The target is a type 11 methyltransferase from Alphaproteobacteria, possibly a single domain of the full protein.

Target sequence: MRTLGYSDAYLGFLASGPRARAVDHVCDVGCGTGAFAEAWMGIYGAAANVTLMDPSELMLDRAAAALMRRGGDVATVQAGIEGFRPTGPFDHLLMAHVIEHVPDPTAALRQLRGWVTPGARLWLVVSKPHWCNAIIWLQWRHRAFQEVEVTAVLQDTGWRLEDTYAFPSGPPSRTSRGYLATAI

Starting nanobody (VHH): QVQLVESGGGSVQAGGSLRLSCAASGYDVSKYSMGWFRQAPGKEREGVAALLSKFRLIYYADSVKGRFTVSLDNAKNTVYLQMNSLKPEDTALYYCAALDSPNVLTLDPEKYDYWGQGTQVTVSA

In silico complex, binder last:
């Protein structure tokens, strides 16, 4: 979703939590067209150390172009979560609307925990359970998660939930919730 | 002109170790993507490991993670593949490759522009 509302929503979420350092390395996991990473770069500037990751070459091309238009010099990684095994730690992971589509959300979050060292931040955006989401699920097999389910999976996979974020009013606020977690 | 020269291949027993080297000329291994690939007889070429040093990113195939390590010597413009705990399944012709893009990390062999001649690794049971 490339709407203005989603871009502003990500900015609000990132601004609600702790400030990143200039040297921090961030990965946008399942970046799509790059909206979450673009919000990051909007806060931290073109010199921000950003890696874009997505299995789709088309999405990576679009995301890279978007960040390059802002002056960014970013890395792209064509991989799914299951196949990617980075050895250098990230300081922040951004993940919006990815765990709804993976076969095993627990395994995915455990994989992500292996990409970082203790103290790293996960900025997670997940679909809320809602009657609108149930209709979408039936049409597109799009899964929605309760807050208690997300919290349990984070705890089981080496993440401490620090805070949740309620998006401002409007359609995005009814379908999504932000979760800020720290690697243990 | 880009040249990649692999060395260090050979025969070892299962459980043994080898270190492959890829000396590059006409190409800055510290700025661009480098990859290690292998091709076993009767199989397609597959990615083993890739390195994008500028962003401190390394990507390993599942089959080798924990056993193989990529490293870089900027002064010699050389990339290494340290292969430990070798298995008969690792028997293959190993290639070094370079991608003429400073920002892309991938194990897809079709994305790579320059290739070495290959060095044979044989692991006996």
């Amino acid at each position: 979703m490339r709407t203005l509302g989603y871009s502003d929503a990500y900015l609000g979420f990132l601004a609600s939590g702790p400030r990143a350092r200039a040297v921090d390395h961030v990965c946008d996991v399942g970046c799509g067209t790059g909206a979450f990473a673009e919000a990051w770069m909007g806060i931290y500037g073109a010199a921000a150390n950003v890696t874009l990751m997505d299995p789709s070459e088309l999405m990576l091309d679009r995301a890279a172009a978007a960040l390059m238009r802002r002056g960014g010099d970013v890395a792209t990684v064509q991989a799914g979560i299951e196949g990617f095994r980075p050895t250098g730690p990230f300081d922040h992971l951004l993940m919006a609307h990815v765990i709804e589509h993976v076969p095993d959300p627990t395994a995915a979050l455990r994989q992500l925990r292996g990409w970082v060292t203790p103290g790293a931040r996960l900025w997670l955006v997940v679909s809320k359970p809602h009657w609108c989401n149930a209709i979408i699920w039936l049409q597109w097999r799009h899964r929605a998660f309760q807050e208690v389910e997300v919290t349990a999976v984070l705890q089981d996979t080496g993440w401490r939930l620090e805070d949740t974020y309620a998006f401002p009013s409007g359609p995005p606020s009814r379908t999504s919730r932000g979760y800020l977690a720290t690697a243990i | 002109q880009v040249q990649l020269v692999e060395s260090g291949g050979g025969s070892v027993q299962a459980g043994g170790s080898l270190r492959l080297s890829c000396a590059a000329s006409g190409y800055d291994v510290s700025k661009y993507s480098m990859g290690w690939f292998r091709q076993a007889p009767g199989k397609e070429r597959e990615g083993v490991a890739a390195l994008l040093s500028k962003f401190r990113l390394i990507y390993y195939a599942d089959s080798v993670k924990g056993r193989f390590t990529v490293s870089l010597d900027n002064a010699k413009n050389t990339v290494y593949l340290q292969m430990n705990s070798l298995k008969p399944e690792d028997t293959a012709l190993y290639y070094c490759a370079a991608l003429d893009s400073p920002n892309v990390l991938t194990l897809d062999p079709e994305k790579y522009d320059y290739w070495g001649q290959g060095t044979q690794v044989t692991v006996s049971a």

Numbering runs sequentially along each chain and follows no antibody scheme. The target site centers on a strand from Ala75 to Ala79, with Asp73 and Val74 in the loop before it and Gly83 through Thr87 beyond it. A nearby helix presents Glu57, Leu60 and Asp61. The starting binder meets this surface with CDR2, CDR3 and some framework residues. All structures and binding effects described here come from calculation, not experiment.

The first mutant, K111Q in CDR3, is predicted to leave binding about unchanged. Lys111 forms a salt bridge with the target's Glu57, whereas glutamine hydrogen-bonds to the target's Gln78. The binder's Thr106 also bonds to Gln78, and its Asn103 stops packing against the target's Val74. The gains and losses appear to cancel.

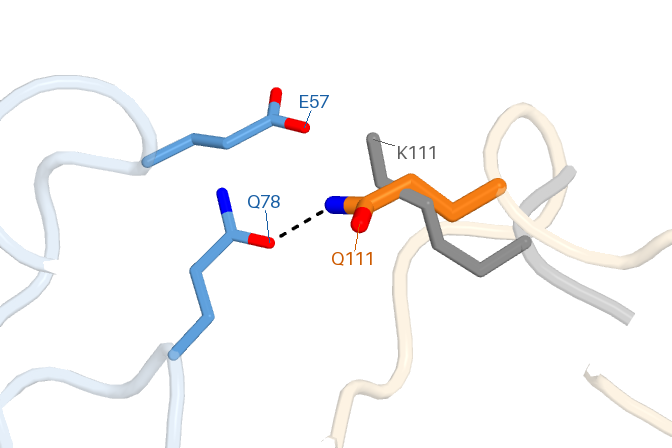
K111Q beside target Glu57 and Gln78, with the old side chain gray, the new one orange and target residues blue. Throughout, dashed lines are the polar contacts of just the one model drawn; the description keeps to bonds found in a majority of the models.

N103S, also in CDR3, is predicted to impair binding. Asn103 hydrogen-bonds to the target's Asp73 and the backbone of Val74, packs against Val74, and pairs its own backbone with that of Thr76. Serine retains only the backbone pairing, probably because it is too short to reach the other partners.

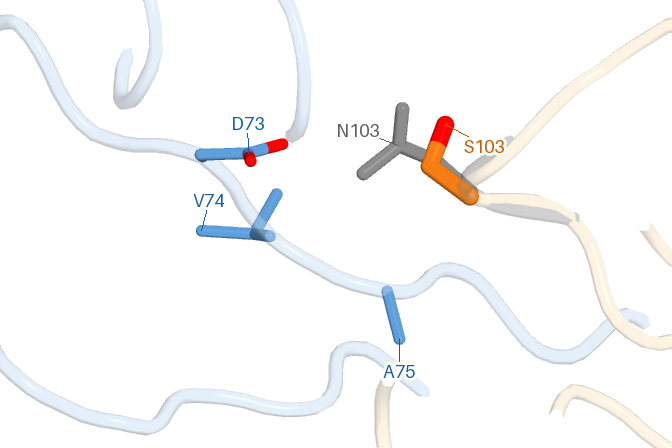
N103S with target Asp73, Val74 and Ala75.

The calculation rates N103R about level with the parent sequence. Arginine gives up the contacts with the target's Val74, but keeps the Thr76 pairing and forms a salt bridge with Asp73. That charge pair plausibly makes up for the lost fit of the amide.

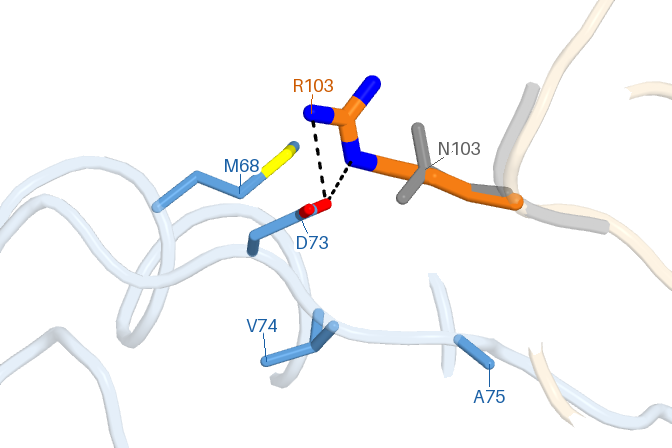
N103R with target Met68, Asp73, Val74 and Ala75.

N103D is strongly disfavored by the calculation, and the mutant cannot be placed reliably on the target. Aspartate has nearly the shape of asparagine, so chemistry is the likely cause: a hydrogen-bond donor becomes a negative charge facing the target's Asp73.

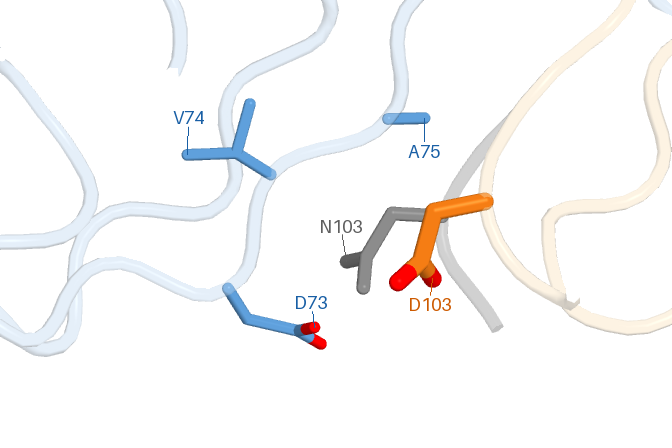
N103D with target Asp73, Val74 and Ala75.

In CDR2, R56S makes little difference to the score. Arg56 only grazes the target's Asn49 and Gly88, and serine still grazes Gly88, so the long charged side chain seems to contribute little. The starting design remains the parent sequence.

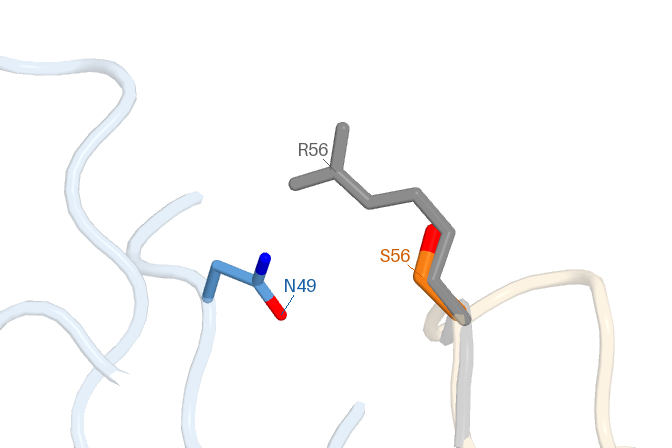
R56S near target Asn49.

Together, F55I, L57I and V104P are predicted to impair binding severely. In the parent sequence, CDR2 rests Phe55 against the target's Asp73, Val74 and Ala75, and Leu57 against its His25 and Phe90, while Val104 in CDR3 brushes target Thr76. The mutant's position is uncertain. Altered packing or a proline-constrained backbone could be responsible, but the edits cannot be separated here.

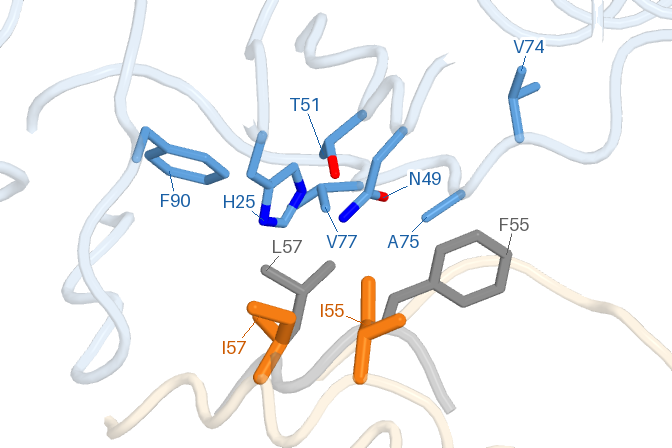
L57I and F55I, laid onto the earlier design's pose, with target His25, Asn49, Thr51, Val74, Ala75, Val77 and Phe90.

F55I alone is inferior by the score. Isoleucine packs against the target's His25, leaving the patch from Asp73 to Ala75 that the ring covered. The binder's Leu57 picks up target Phe84 and Pro86, but its Lys54 loses a salt bridge to Asp73 and its Asn103 loses the bond to Val74. The flat ring may therefore help hold these polar neighbors in place.

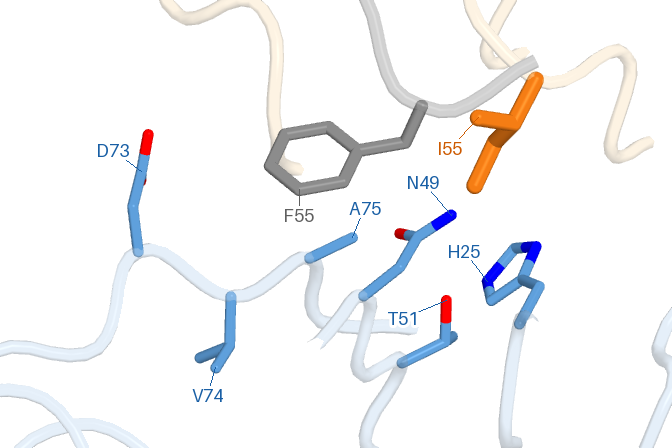
F55I with target His25, Asn49, Thr51, Asp73, Val74 and Ala75.

The calculation disfavors N103Y and finds no dependable placement for it. A rigid aromatic ring may be unable to present a donor to the target's Asp73 as compact asparagine or flexible arginine can, though no modelled contacts confirm this.

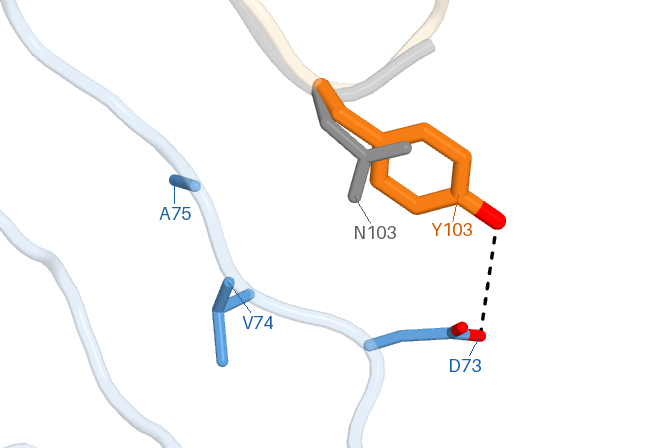
N103Y with target Asp73, Val74 and Ala75.

The mutant combining F55P, L57I and K111F is far inferior by the score, and its binding geometry is unresolved. It replaces the ring that covers target Asp73 to Ala75, the leucine against target His25 and Phe90, and the lysine paired with target Glu57. Losing Phe55 is a plausible contributor, given the F55I result, but its share is unknown.

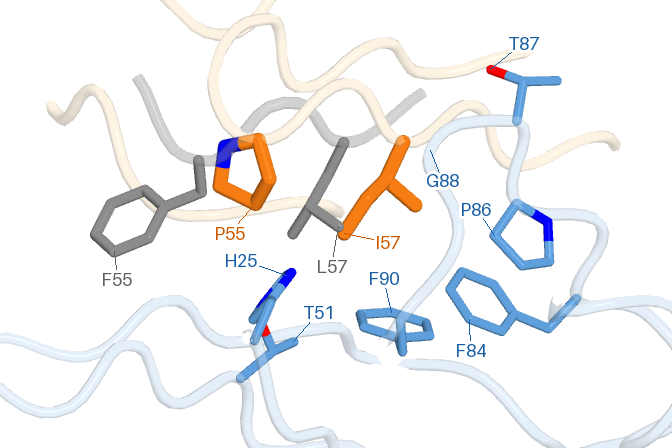
L57I and F55P with target His25, Thr51, Phe84, Pro86, Thr87, Gly88 and Phe90.

I58T in CDR2 is predicted to improve binding. Isoleucine lies loosely along the target's Arg85, Pro86 and Thr87, and threonine is similarly loose while also approaching Phe84. The clearer gains are nearby: the binder's Leu57 packs against target Pro89, Tyr59 against target Val77, and Lys65 hydrogen-bonds to the backbone of target Pro86. A smaller, polar side chain may let this stretch settle against the loop. The mutant becomes the parent sequence.

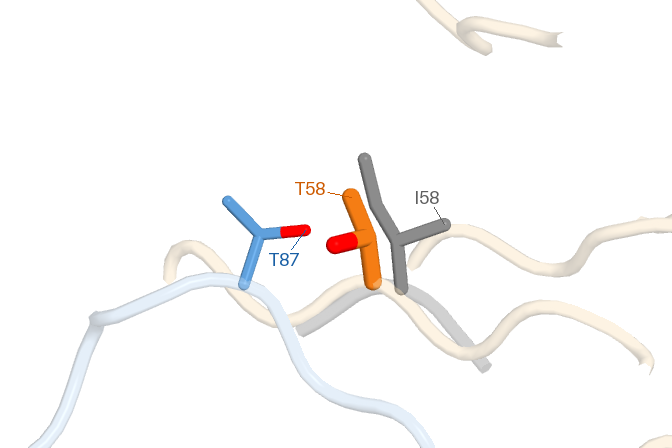
I58T beside target Thr87.

R56G, S101N and V104R are jointly favored by the calculation, and all are carried forward. Gly56 gives up a glancing contact with target Pro89, and position 101 has no persistent partner before or after. Where Val104 only brushed the target's Thr76, arginine hydrogen-bonds to it, packs against it and Leu60, and forms salt bridges with Glu57 and Asp61. The backbones of binder Asn103 and Leu105 gain bonds to target Thr76 and Gln78, respectively, while binder residues 57, 59 and 60 shed some contacts. Arginine's reach to the acidic helix is the most plausible source of the gain, although no mutant isolates it.

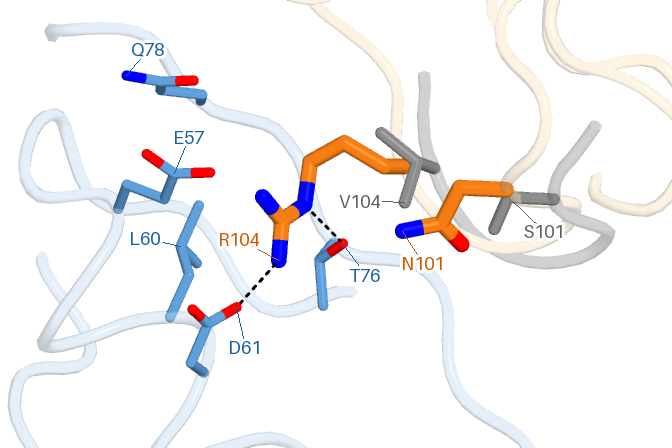
V104R and S101N with target Glu57, Leu60, Asp61, Thr76 and Gln78.

On this parent sequence, K111Q is predicted to improve binding and is kept. Glutamine replaces the salt bridge to the target's Glu57 with packing against that residue and a hydrogen bond to Gln78. The binder's Arg104 also loses its bridge to Glu57, but retains the one to Asp61. The same edit was neutral earlier. With Arg104 now close by, another positive charge may be less useful than an amide, although the contacts do not settle the matter.

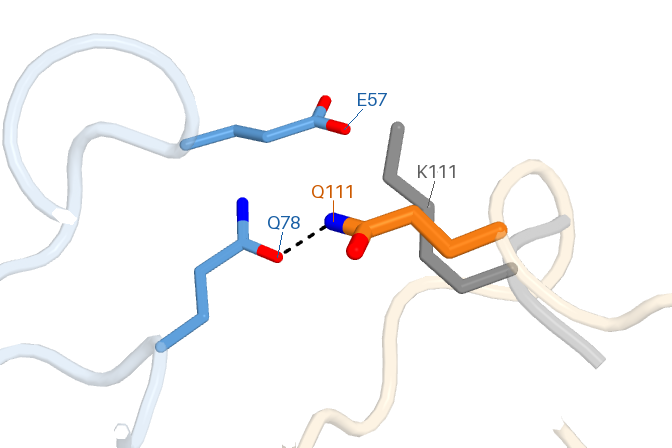
K111Q with target Glu57 and Gln78.

D108N in CDR3 has no clear predicted effect on binding and is not retained. Asp108 sits near the target's similarly charged Glu57, while asparagine makes only faint contact with Gln78. Removing the apparent repulsion brings no evident benefit, suggesting that it is weak.

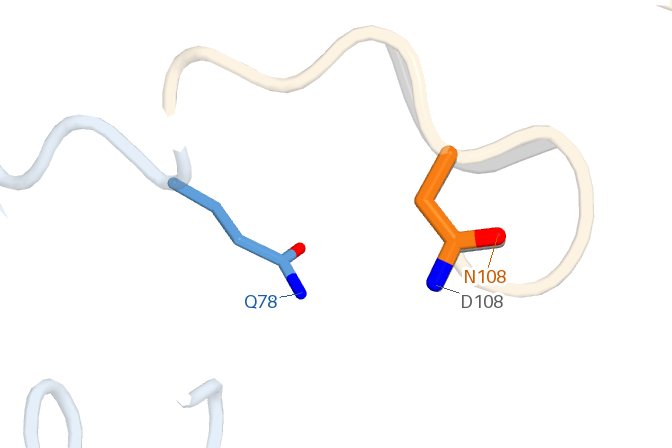
D108N near target Gln78.

L105I is disfavored by the calculation. Both residues pair their backbone with the target's Thr76 and Gln78 and pack against Val77, and the binder's Asn103 even gains contact with target Met68. The contacts do not explain the decline, though branching closer to the backbone may fit less well here.

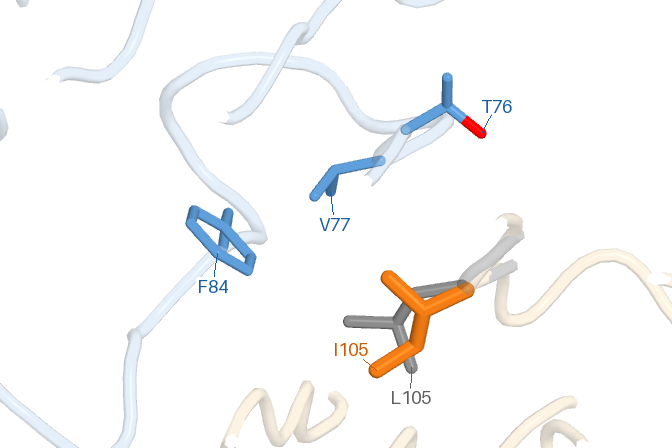
L105I with target Thr76, Val77 and Phe84.

With L57F, Y59T and T106I, the mutant is markedly inferior by the score. Leu57 is only loosely engaged in this parent sequence, and phenylalanine packs against the target's Val77, Phe84, Pro86 and Phe90. Thr59, however, loses the tyrosine's packing on target Ala79, Gly83 and Phe84, and Ile106 trades a hydrogen bond to target Gln78 for packing against it and Glu57. CDR2 gains backbone bonds to target Arg85 and Thr87, but its Lys54 lets go of target Asp73, and its Phe55 shifts from Asp73 and Val74 toward His25. The new contacts apparently do not compensate for those lost.

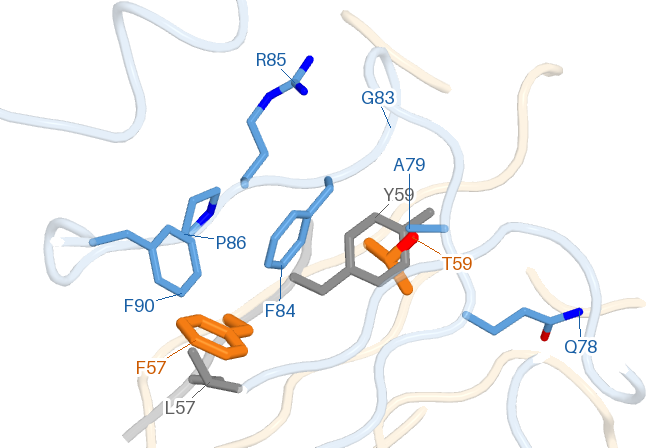
L57F and Y59T with target Gln78, Ala79, Gly83, Phe84, Arg85, Pro86 and Phe90.

A large predicted loss of binding follows T58L, R104K and L105V. Thr58, which by now hydrogen-bonds to the target's Thr87, becomes a leucine that only packs there. Lys104 forms a salt bridge with target Glu57 but lacks arginine's contacts with Leu60, Asp61 and Thr76, while Val105 preserves leucine's contacts. The binder's Gln111 switches its hydrogen bond from target Gln78 to Glu57, and its Asp62 approaches the negative target Glu82. Positive charge alone may be insufficient at position 104, but the other edits could share the cost.

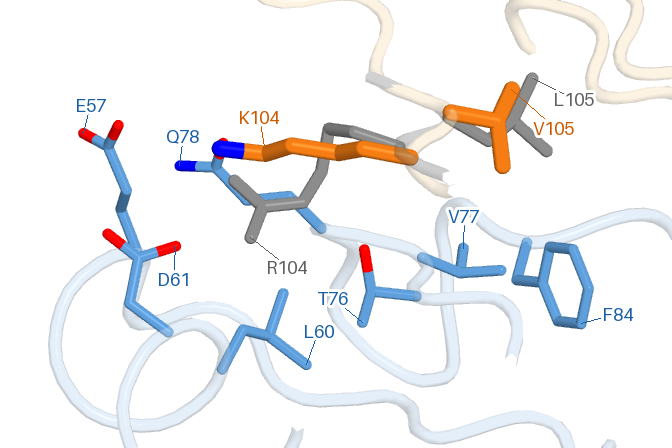
R104K and L105V with target Glu57, Leu60, Asp61, Thr76, Val77, Gln78 and Phe84.

The calculation strongly disfavors the combination of K54Y, Y59N and D108E, which yields no trustworthy complex. These edits remove the charge paired with the target's Asp73 and the ring lying on its Ala79, Gly83 and Phe84, and lengthen an acid near its Glu57. Any of them could contribute.

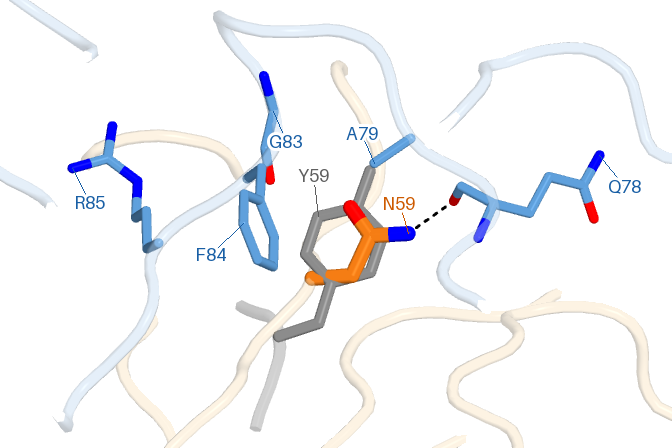
Y59N with target Gln78, Ala79, Gly83, Phe84 and Arg85.

G56H, N103F and L105F together are predicted to weaken binding greatly, with no settled placement on the target. Gly56 only skims target Thr87, whereas Asn103 and Leu105 hold CDR3 along the target's strand. Phenylalanine cannot make asparagine's side-chain hydrogen bonds, and the added rings may crowd the interface, but individual effects remain unknown.

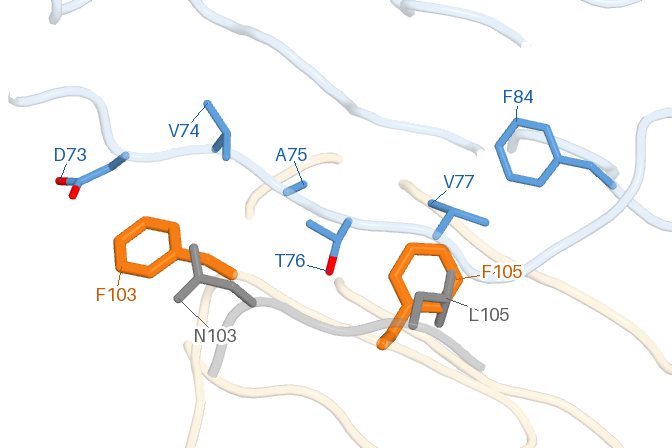
N103F and L105F with target Asp73, Val74, Ala75, Thr76, Val77 and Phe84.

The best design carries R56G, I58T, S101N, V104R and K111Q. It is far superior to the starting design by the score, and its interface is predicted with confidence.

Final sequence: QVQLVESGGGSVQAGGSLRLSCAASGYDVSKYSMGWFRQAPGKEREGVAALLSKFGLTYYADSVKGRFTVSLDNAKNTVYLQMNSLKPEDTALYYCAALDNPNRLTLDPEQYDYWGQGTQVTVSA

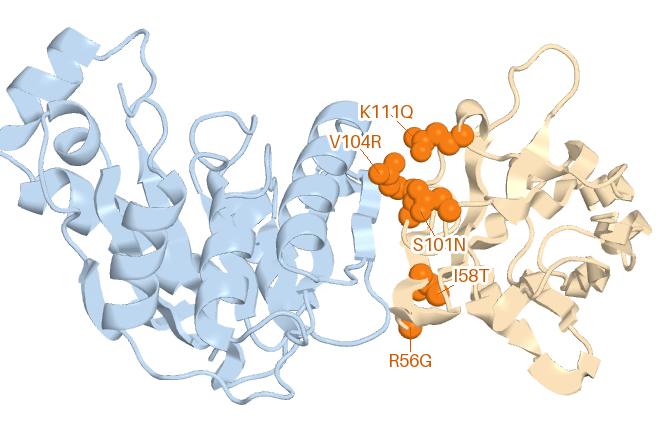
The final complex, with the target pale blue, the binder pale orange and the side chains that differ from the start as orange spheres.

The predictions favor a binder whose CDR3 backbone pairs with the target's strand at Thr76 and Gln78. Binder position 103 needs a donor that reaches target Asp73, either asparagine or arginine, and leucine is preferred to isoleucine at 105, against target Val77. Arginine at 104 appears well suited to span target Thr76, Leu60 and Asp61. In that setting, glutamine is favored over lysine at 111, bonding to target Gln78 alongside the binder's Thr106.

In CDR2, the calculation favors phenylalanine at 55 over target Asp73 to Ala75, and a small polar threonine at 58 beside target Thr87. The best design also retains Lys54 against target Asp73, Tyr59 across target Ala79, Gly83 and Phe84, and framework Asp62 against target Arg85, though none is tested alone. Serine at 56 and asparagine at 108 are tolerated. The predictions argue against an acidic, very short or aromatic side chain at 103, against losing the ring at 55, and against adding hydrophobic packing at the expense of the polar contacts around target Asp73 and Gln78.